# Mutating a nanobody against a plasmid stabilization protein

The target is a plasmid stabilization protein from Nitrospirota: MLKLKLEKSFVRKISKIIKHSSAIEDKLSKTFNLLQQDPFNPLLKTHPLAGFLKGLYSCSLTHNIRIVFKLNNDIVHLVNIGTHDEVYKKIL

Starting nanobody, numbered sequentially along the chain: QVQLVESGGGMVQPGGSLRLSCAASGFTINNAGMSWVRRAPGKGPEWVSYIFKGINVTLYADSVKGRFTISRDNAKNTLYLQMNSLKPEDTALYYCARRGSSSSGQDYWGQGTQVTVSS

Folding the sequences together gives this model.
């Protein structure tokens, strides 16, 4: 099983989200279990990110909420969570 | 039928440690998100810590991070809060809570256990 490491920014975001939705809380628990078993499980719909996010991956939490993570030495680093626009936001 | 019973509170000097327990009955503790919440004299409830159902992922309030540890023992159906480096501002009535889900519908609370940190 892989180890999960939740970065500070990720912890702050999920703390706010779960206050307002027990349904999101349930989905987070299931998604954390899948990520520990296999980050590339088809249910996660994981894909690599490009551009300034190169080296990171995105997986699905809900239809419109994604989790961004990095893989290092059997550790899944959870970096960001949000809508498609929020996680792909860039400086232009 | 759901019942949560907290214990392990008491009086302790600053810098001391206590371990709180929350014995659960009427449900399997690993099947619910579990919290510790505290209420200091004259104040509203303050969330302290959370553990996700089915996985050992934990969250802490900034005021307790690094000093408190939430855990559960599924064999004993019991939630714990290990409190180290206690401060006078940690003085409160500590509650164990089961978070409601979309399927269960409602939150459950224990009666609380008193923690008093003073010289």
């Amino acid at each position: 099983m892989l180890k999960l490491k939740l970065e500070k920014s990720f912890v702050r975001k999920i703390s706010k989200i779960i206050k307002h939705s027990s349904a999101i809380e349930d989905k987070l628990s299931k998604t954390f279990n899948l990520l520990q078993q296999d980050p590339f499980n088809p249910l996660l719909k994981t894909h690599p990110l490009a551009g300034f996010l190169k080296g990171l991956y995105s997986c699905s939490l809900t239809h419109n909420i994604r989790i961004v993570f990095k893989l290092n030495n059997d550790i899944v680093h959870l970096v960001n969570i949000g809508t498609h626009d929020e996680v792909y936001k860039k400086i232009l | 039928q759901v019942q949560l019973v907290e214990s392990g509170g008491g009086m302790v000097q600053p810098g001391g440690s206590l371990r709180l327990s929350c014995a659960a009955s009427g449900f399997t503790i690993n099947n619910a998100g579990m919290s510790w919440v505290r209420r200091a004299p004259g104040k509203g409830p303050e969330w302290v810590s959370y553990i996700f159902k089915g996985i050992n992922v934990t969250l802490y309030a900034d005021s307790v991070k690094g000093r408190f540890t939430i855990s559960r023992d599924n064999a004993k159906n019991t939630l714990y809060l290990q409190m180290n480096s206690l401060k006078p501002e940690d003085t409160a009535l500590y509650y164990c809570a089961r978070r409601g889900s979309s399927s269960s519908g409602q939150d459950y609370w224990g009666q609380g256990t008193q923690v008093t940190v003073s010289s």

Every structure and binding outcome here is computed, not measured.

1. Q: Is Y to H at binder position 50, in CDR2, an upgrade? A: Yes, a predicted upgrade, and this candidate becomes the working design. Like tyrosine, histidine rests against target I18 and E25 and hydrogen-bonds to E25. Elsewhere, backbone bonds shift and binder R99 loses its salt bridge to target E25. The smaller ring may fit more easily, but the contacts offer no clear cause.

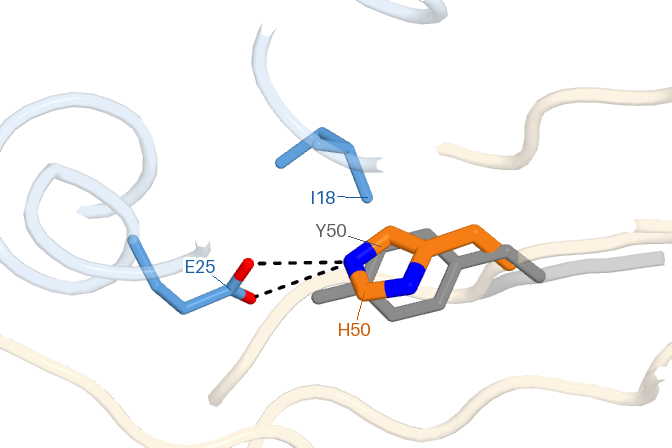
Y to H at position 50 beside target I18 and E25, with the old side chain gray, the new one orange and target residues blue. These views use one predicted model apiece and draw its polar contacts as dashes; the text goes by what most predictions agree on, which may be fewer bonds.

2. Q: After D to I at position 107, in CDR3, does binding go down? A: Yes, predicted binding falls. The aspartate only grazes target S22, and isoleucine finds no lasting contact. Binder K53 also loses its backbone hydrogen bond to target E25, but neutral candidates lose that too, so the drop is unexplained.

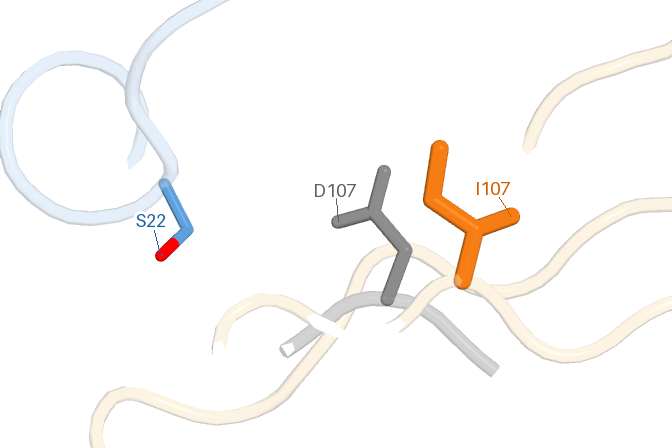
D to I at position 107, with target S22.

3. Q: Is G to K at position 100, in CDR3, enhancing, neutral or detrimental to affinity? A: Neutral, as modelled, so glycine stays. Either residue hydrogen-bonds to target S22 through its backbone, which plausibly leaves the added side chain little to do.

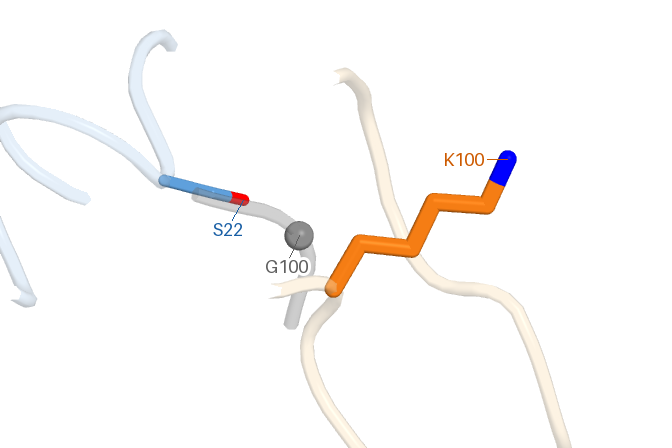
G to K at position 100, with target S22.

4. Q: Is binding worse or better with I to L at position 55, L to Y at 59, G to S at 100 and S to R at 103? A: Far worse, by prediction. In the working design, I55 lies against target F32, N33 and Q36, and L59 against target V11 and I14. Reshaping these CDR2 side chains may spoil the fit, but the candidate cannot be placed reliably and no single mutation can be blamed.

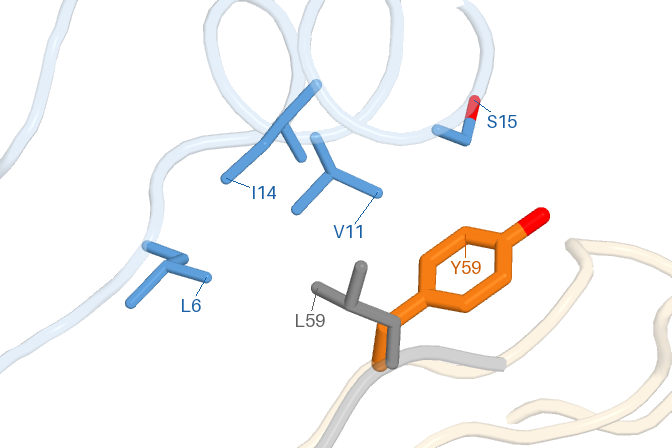
L to Y at position 59, with target L6, V11, I14 and S15.

5. Q: Do F to K at position 52, K to N at 53, R to F at 99 and G to Q at 100 make a better binder? A: No, a far worse one is predicted, with no dependable binding arrangement. Binder F52 normally sits among target I14, I18, L28 and F32, while binder K53 pairs with target D26. Putting a charge into that oily patch and removing the neighboring salt bridge could both hurt, as could the CDR3 mutations.

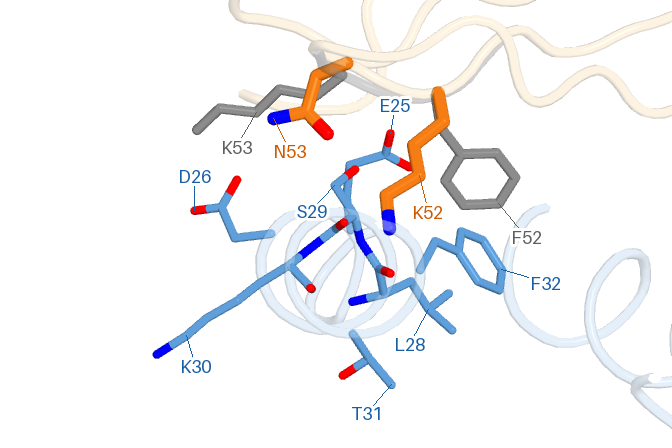
F to K at position 52 and K to N at 53, laid onto the earlier pose, with target E25, D26, L28, S29 and F32.

6. Q: Is the combination of H to K at position 50, G to Q at 54, R to V at 99 and G to Q at 100 an upgrade? A: No, a large predicted downgrade. Binder H50 and R99 both meet target I18 in the working design, and replacing them together may undermine that area. The new complex is too uncertain to confirm this.

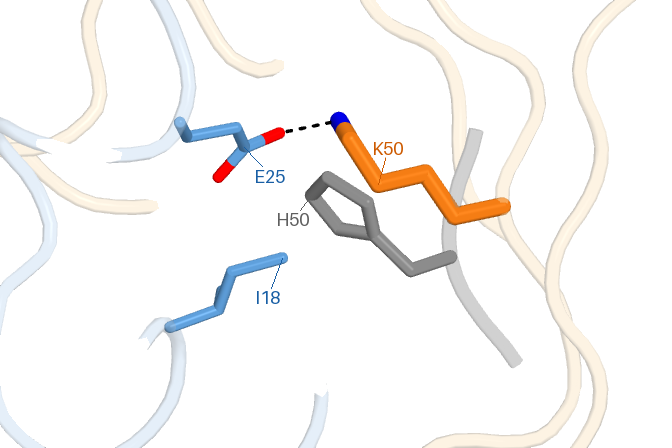
H to K at position 50, with target I18 and E25.

7. Q: Does binding fall after G to S at position 33, H to Y at 50, I to V at 55 and S to D at 103? A: No, it is expected to stay level, and the working design stands. The shorter V55 keeps target F32 but lets go of N33 and Q36, while binder R99 regains its salt bridge to target E25. Gains and losses may cancel.

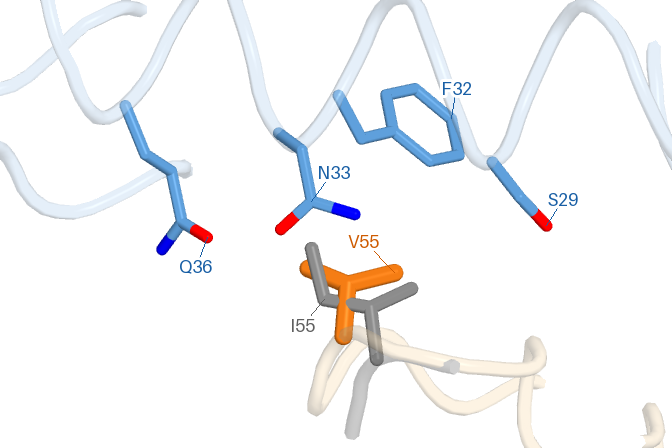
I to V at position 55, with target S29, F32, N33 and Q36.

8. Q: How does G to R at position 33, in CDR1, classify: enhancing, neutral or detrimental? A: Neutral for predicted affinity, and it is not kept. Where glycine hardly reaches the target, arginine forms a salt bridge with target E25 and a hydrogen bond to the backbone of I18. However, binder H50 stops leaning on target I18, so the new contacts may merely replace old ones.

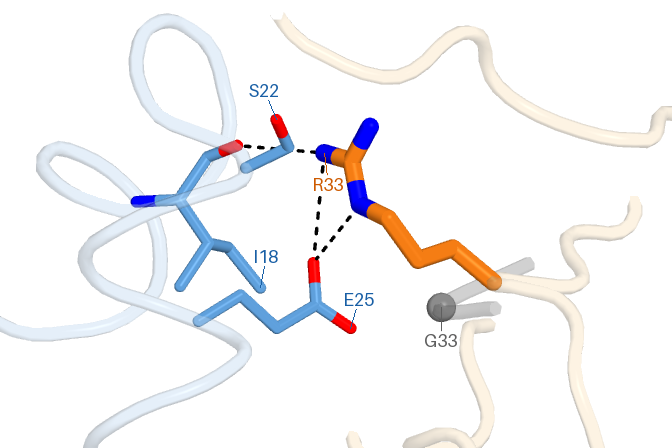
G to R at position 33, with target I18, S22 and E25.

9. Q: Is binding worse or better with L to V at position 59? A: Neither; computed binding is about unchanged, and leucine stays. Valine is too short to preserve leucine's packing against target V11 and I14, but binder W47 now meets target I18, perhaps compensating.

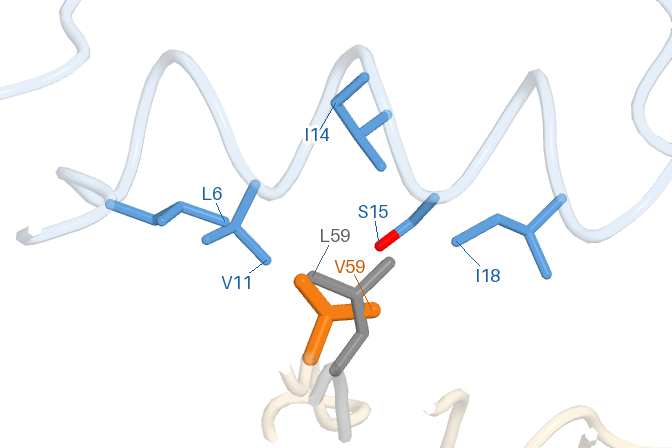
L to V at position 59, with target L6, V11, I14, S15 and I18.

10. Q: Do N to S at position 30, G to N at 54, I to V at 55 and R to H at 99 make a better binder? A: Yes, in the prediction, and all four enter the working design. N54 gains a backbone hydrogen bond to target N33, V55 fits against target S29, F32 and N33, and H99 keeps arginine's bond to the backbone of target I18. Position 30 still has no steady contact. Binder D62 also gains a salt bridge to target R12, and binder S104 a backbone bond to target S22. The credit belongs to the group.

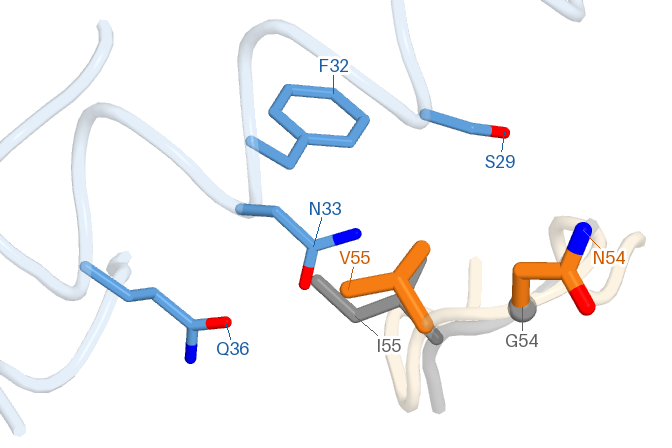
I to V at position 55 and G to N at 54, with target S29, F32, N33 and Q36.

11. Q: Are G to S at position 33, H to Y at 50, S to D at 103 and G to P at 105 an upgrade? A: No, a steep modelled downgrade. S33 gains a hydrogen bond to target E25, but P105 loses glycine's backbone bond to target S22, and the salt bridge to target R12 disappears. Proline, rigid and lacking a backbone NH, is a reasonable suspect. The other mutations are tolerated in candidate 7, although on a different background.

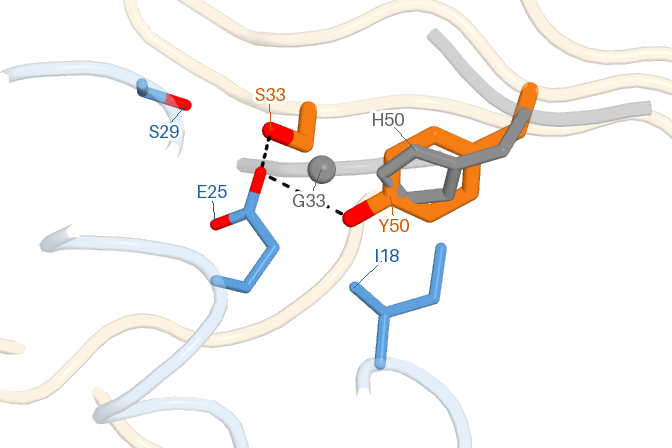
H to Y at position 50 and G to S at 33, with target I18, E25 and S29.

12. Q: Does binding go down after V to L at position 57, L to I at 59, S to Q at 104 and G to Y at 105? A: Yes, it is predicted to. The two CDR2 replacements keep their hydrophobic partners, and Y105 adds contact with target A23. But Q104 loses serine's backbone bonds to target S22, and binder V55 slips off target F32, losses that may outweigh the gain.

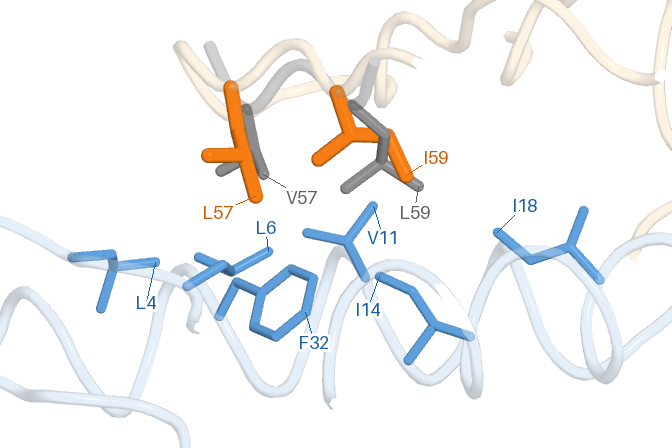
L to I at position 59 and V to L at 57, with target L6, V11, I14 and F32.

13. Q: Taken together, are F to L at position 52, S to A at 102, S to R at 103 and S to N at 104 enhancing, neutral or detrimental? A: Strongly detrimental to computed affinity. Leucine still reaches target L28 and F32 but gives up I14, I18 and E25, suggesting that this patch needs the ring's breadth. N104 also loses the backbone bonds to target S22, so position 52 may not act alone.

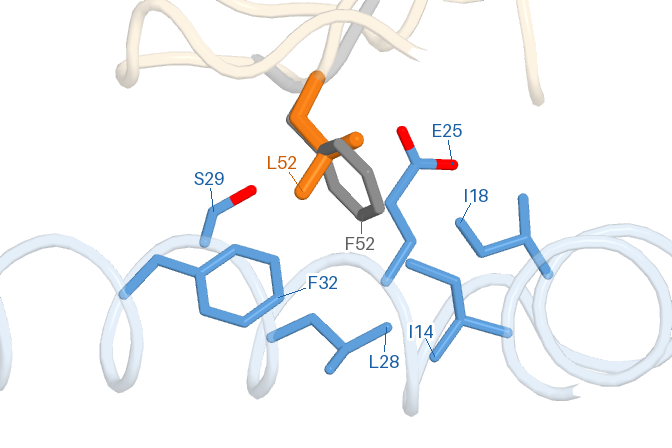
F to L at position 52, with target I14, I18, E25, L28, S29 and F32.

14. Q: Is binding worse or better with I to Y at position 51, K to R at 53, V to W at 55 and S to F at 103? A: Much worse, as modelled. Every mutation adds bulk, including where compact V55 lies against the target helix at S29, F32 and N33. Crowding is plausible, but there is no trustworthy complex in which to check it.

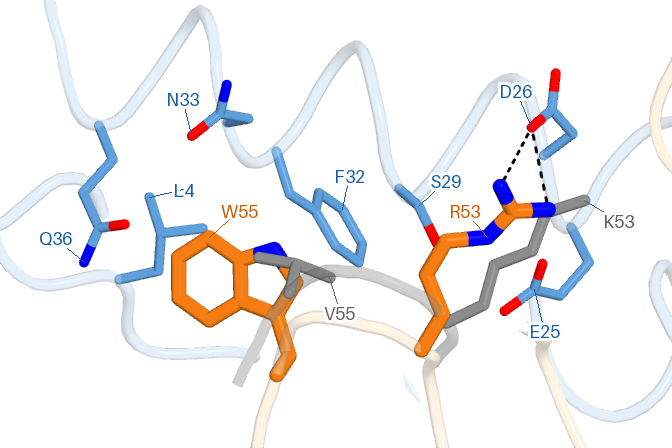
K to R at position 53 and V to W at 55, with target E25, D26, S29, F32 and N33.

15. Q: Do F to I at position 52, K to R at 53, G to E at 100 and G to T at 105 improve the binder? A: No, it is expected to bind far worse. I52 loses target I14, I18 and L28, and R53, though still positive, lacks lysine's salt bridge to target D26. Both CDR3 replacements lose backbone bonds to target S22. Preserving hydrophobicity or charge seems insufficient when shape changes, although these effects cannot be separated.

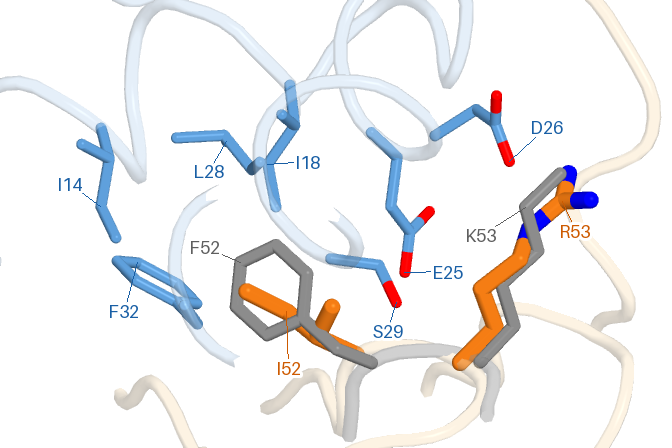
F to I at position 52 and K to R at 53, with target I14, I18, E25, D26, L28 and F32.

16. Q: Is H to M at position 50 an upgrade? A: Yes, a computed upgrade, and it joins the working design. Methionine stays against target I18 and gives up E25, which binder H99 now hydrogen-bonds to instead. A flexible, nonpolar side chain probably suits I18 while leaving the acid to another partner.

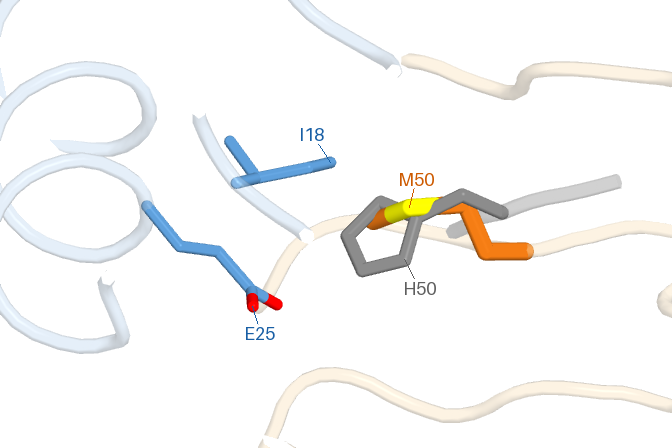
H to M at position 50, with target I18 and E25.

17. Q: With M50 in place, does G to K at position 100 lower binding? A: No, predicted binding holds level, and glycine again stays. Both residues only brush target S22, so the lysine apparently finds nothing useful to hold.

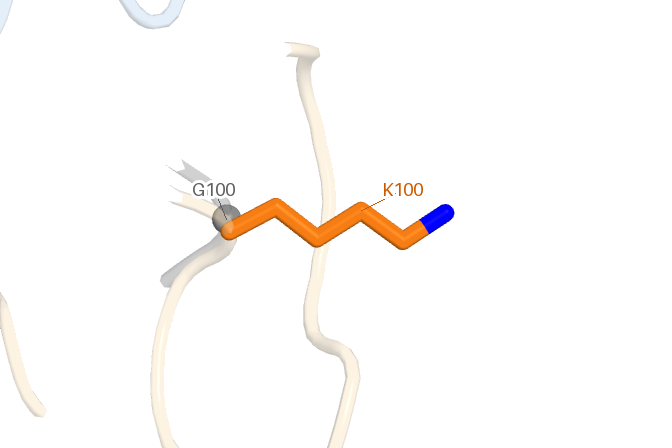
G to K at position 100, with no target residue near enough to draw.

18. Q: Is the set of G to S at position 33, H to G at 99, and S to G at both 101 and 102 enhancing, neutral or detrimental? A: Highly detrimental, by prediction. G101 and G102 make new backbone bonds, but G99 cannot replace histidine's hold on target E25, and binder M50 loses target I18. A glycine-rich CDR3 may also be costlier to fix in one shape.

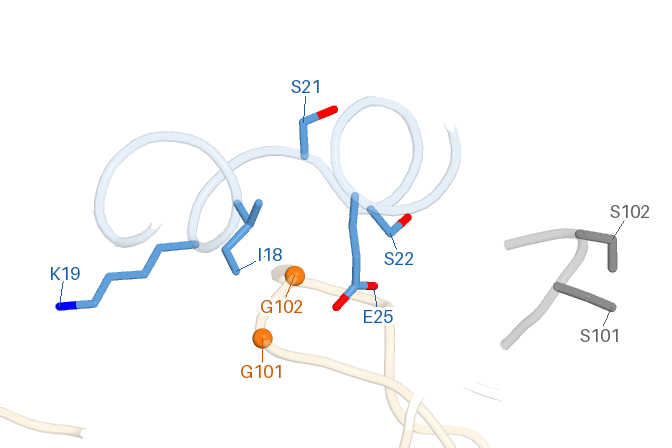
S to G at positions 101 and 102, with the old binder laid onto the new pose, beside target I18, K19, S21, S22 and E25.

19. Q: Is binding worse or better with I to L at position 29, H to R at 99, S to R at 102 and S to T at 103? A: Better, as computed, and all four are kept. R99 replaces histidine's hydrogen bond to target E25 with a salt bridge. L29 has no lasting contact, while R102 and T103 only skim target S22, the latter losing a backbone bond. The charge pair is the likeliest contributor, though it is not tested alone.

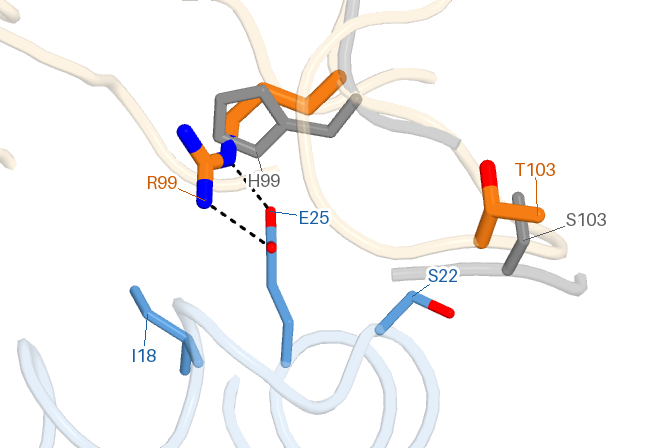
H to R at position 99 and S to T at 103, with target I18, S22 and E25.

Candidate 19 is the best overall, with a confidently modelled interface and far better predicted binding than the starting nanobody.

Its sequence: QVQLVESGGGMVQPGGSLRLSCAASGFTLSNAGMSWVRRAPGKGPEWVSMIFKNVNVTLYADSVKGRFTISRDNAKNTLYLQMNSLKPEDTALYYCARRGSRTSGQDYWGQGTQVTVSS

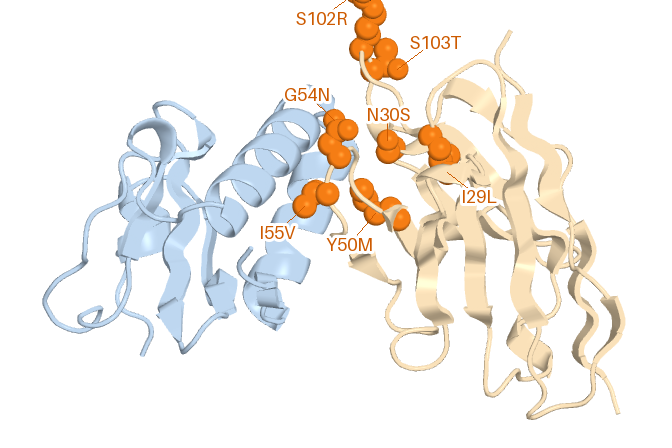
The final complex, with the target pale blue, the binder pale orange and side chains that differ from the start as orange spheres.

For this target, the predictions favor a CDR2 that covers the hydrophobic face of the helices. Binder position 52 suits an aromatic ring spanning target I14, L28 and F32. At position 50, against target I18, methionine outperforms histidine, which outperforms tyrosine. Modest aliphatic side chains at 55, 57 and 59 cover target F32, L6, V11 and I14.

Around that core, the favored design meets acids with positive charges: binder K53 with target D26, and binder R99 with target E25 when M50 is present. Backbone hydrogen bonds from binder N54 to target N33 and from CDR3 to target S22 secure the edges. Extra positive charge at 33 or 100 brings no predicted gain.

The predictions discourage replacing binder F52, loading CDR2 with bulky residues, stripping position 99 to glycine, or disturbing the small residues at 104 and 105. Each of those warnings rests on combined mutations, so the individual costs remain uncertain.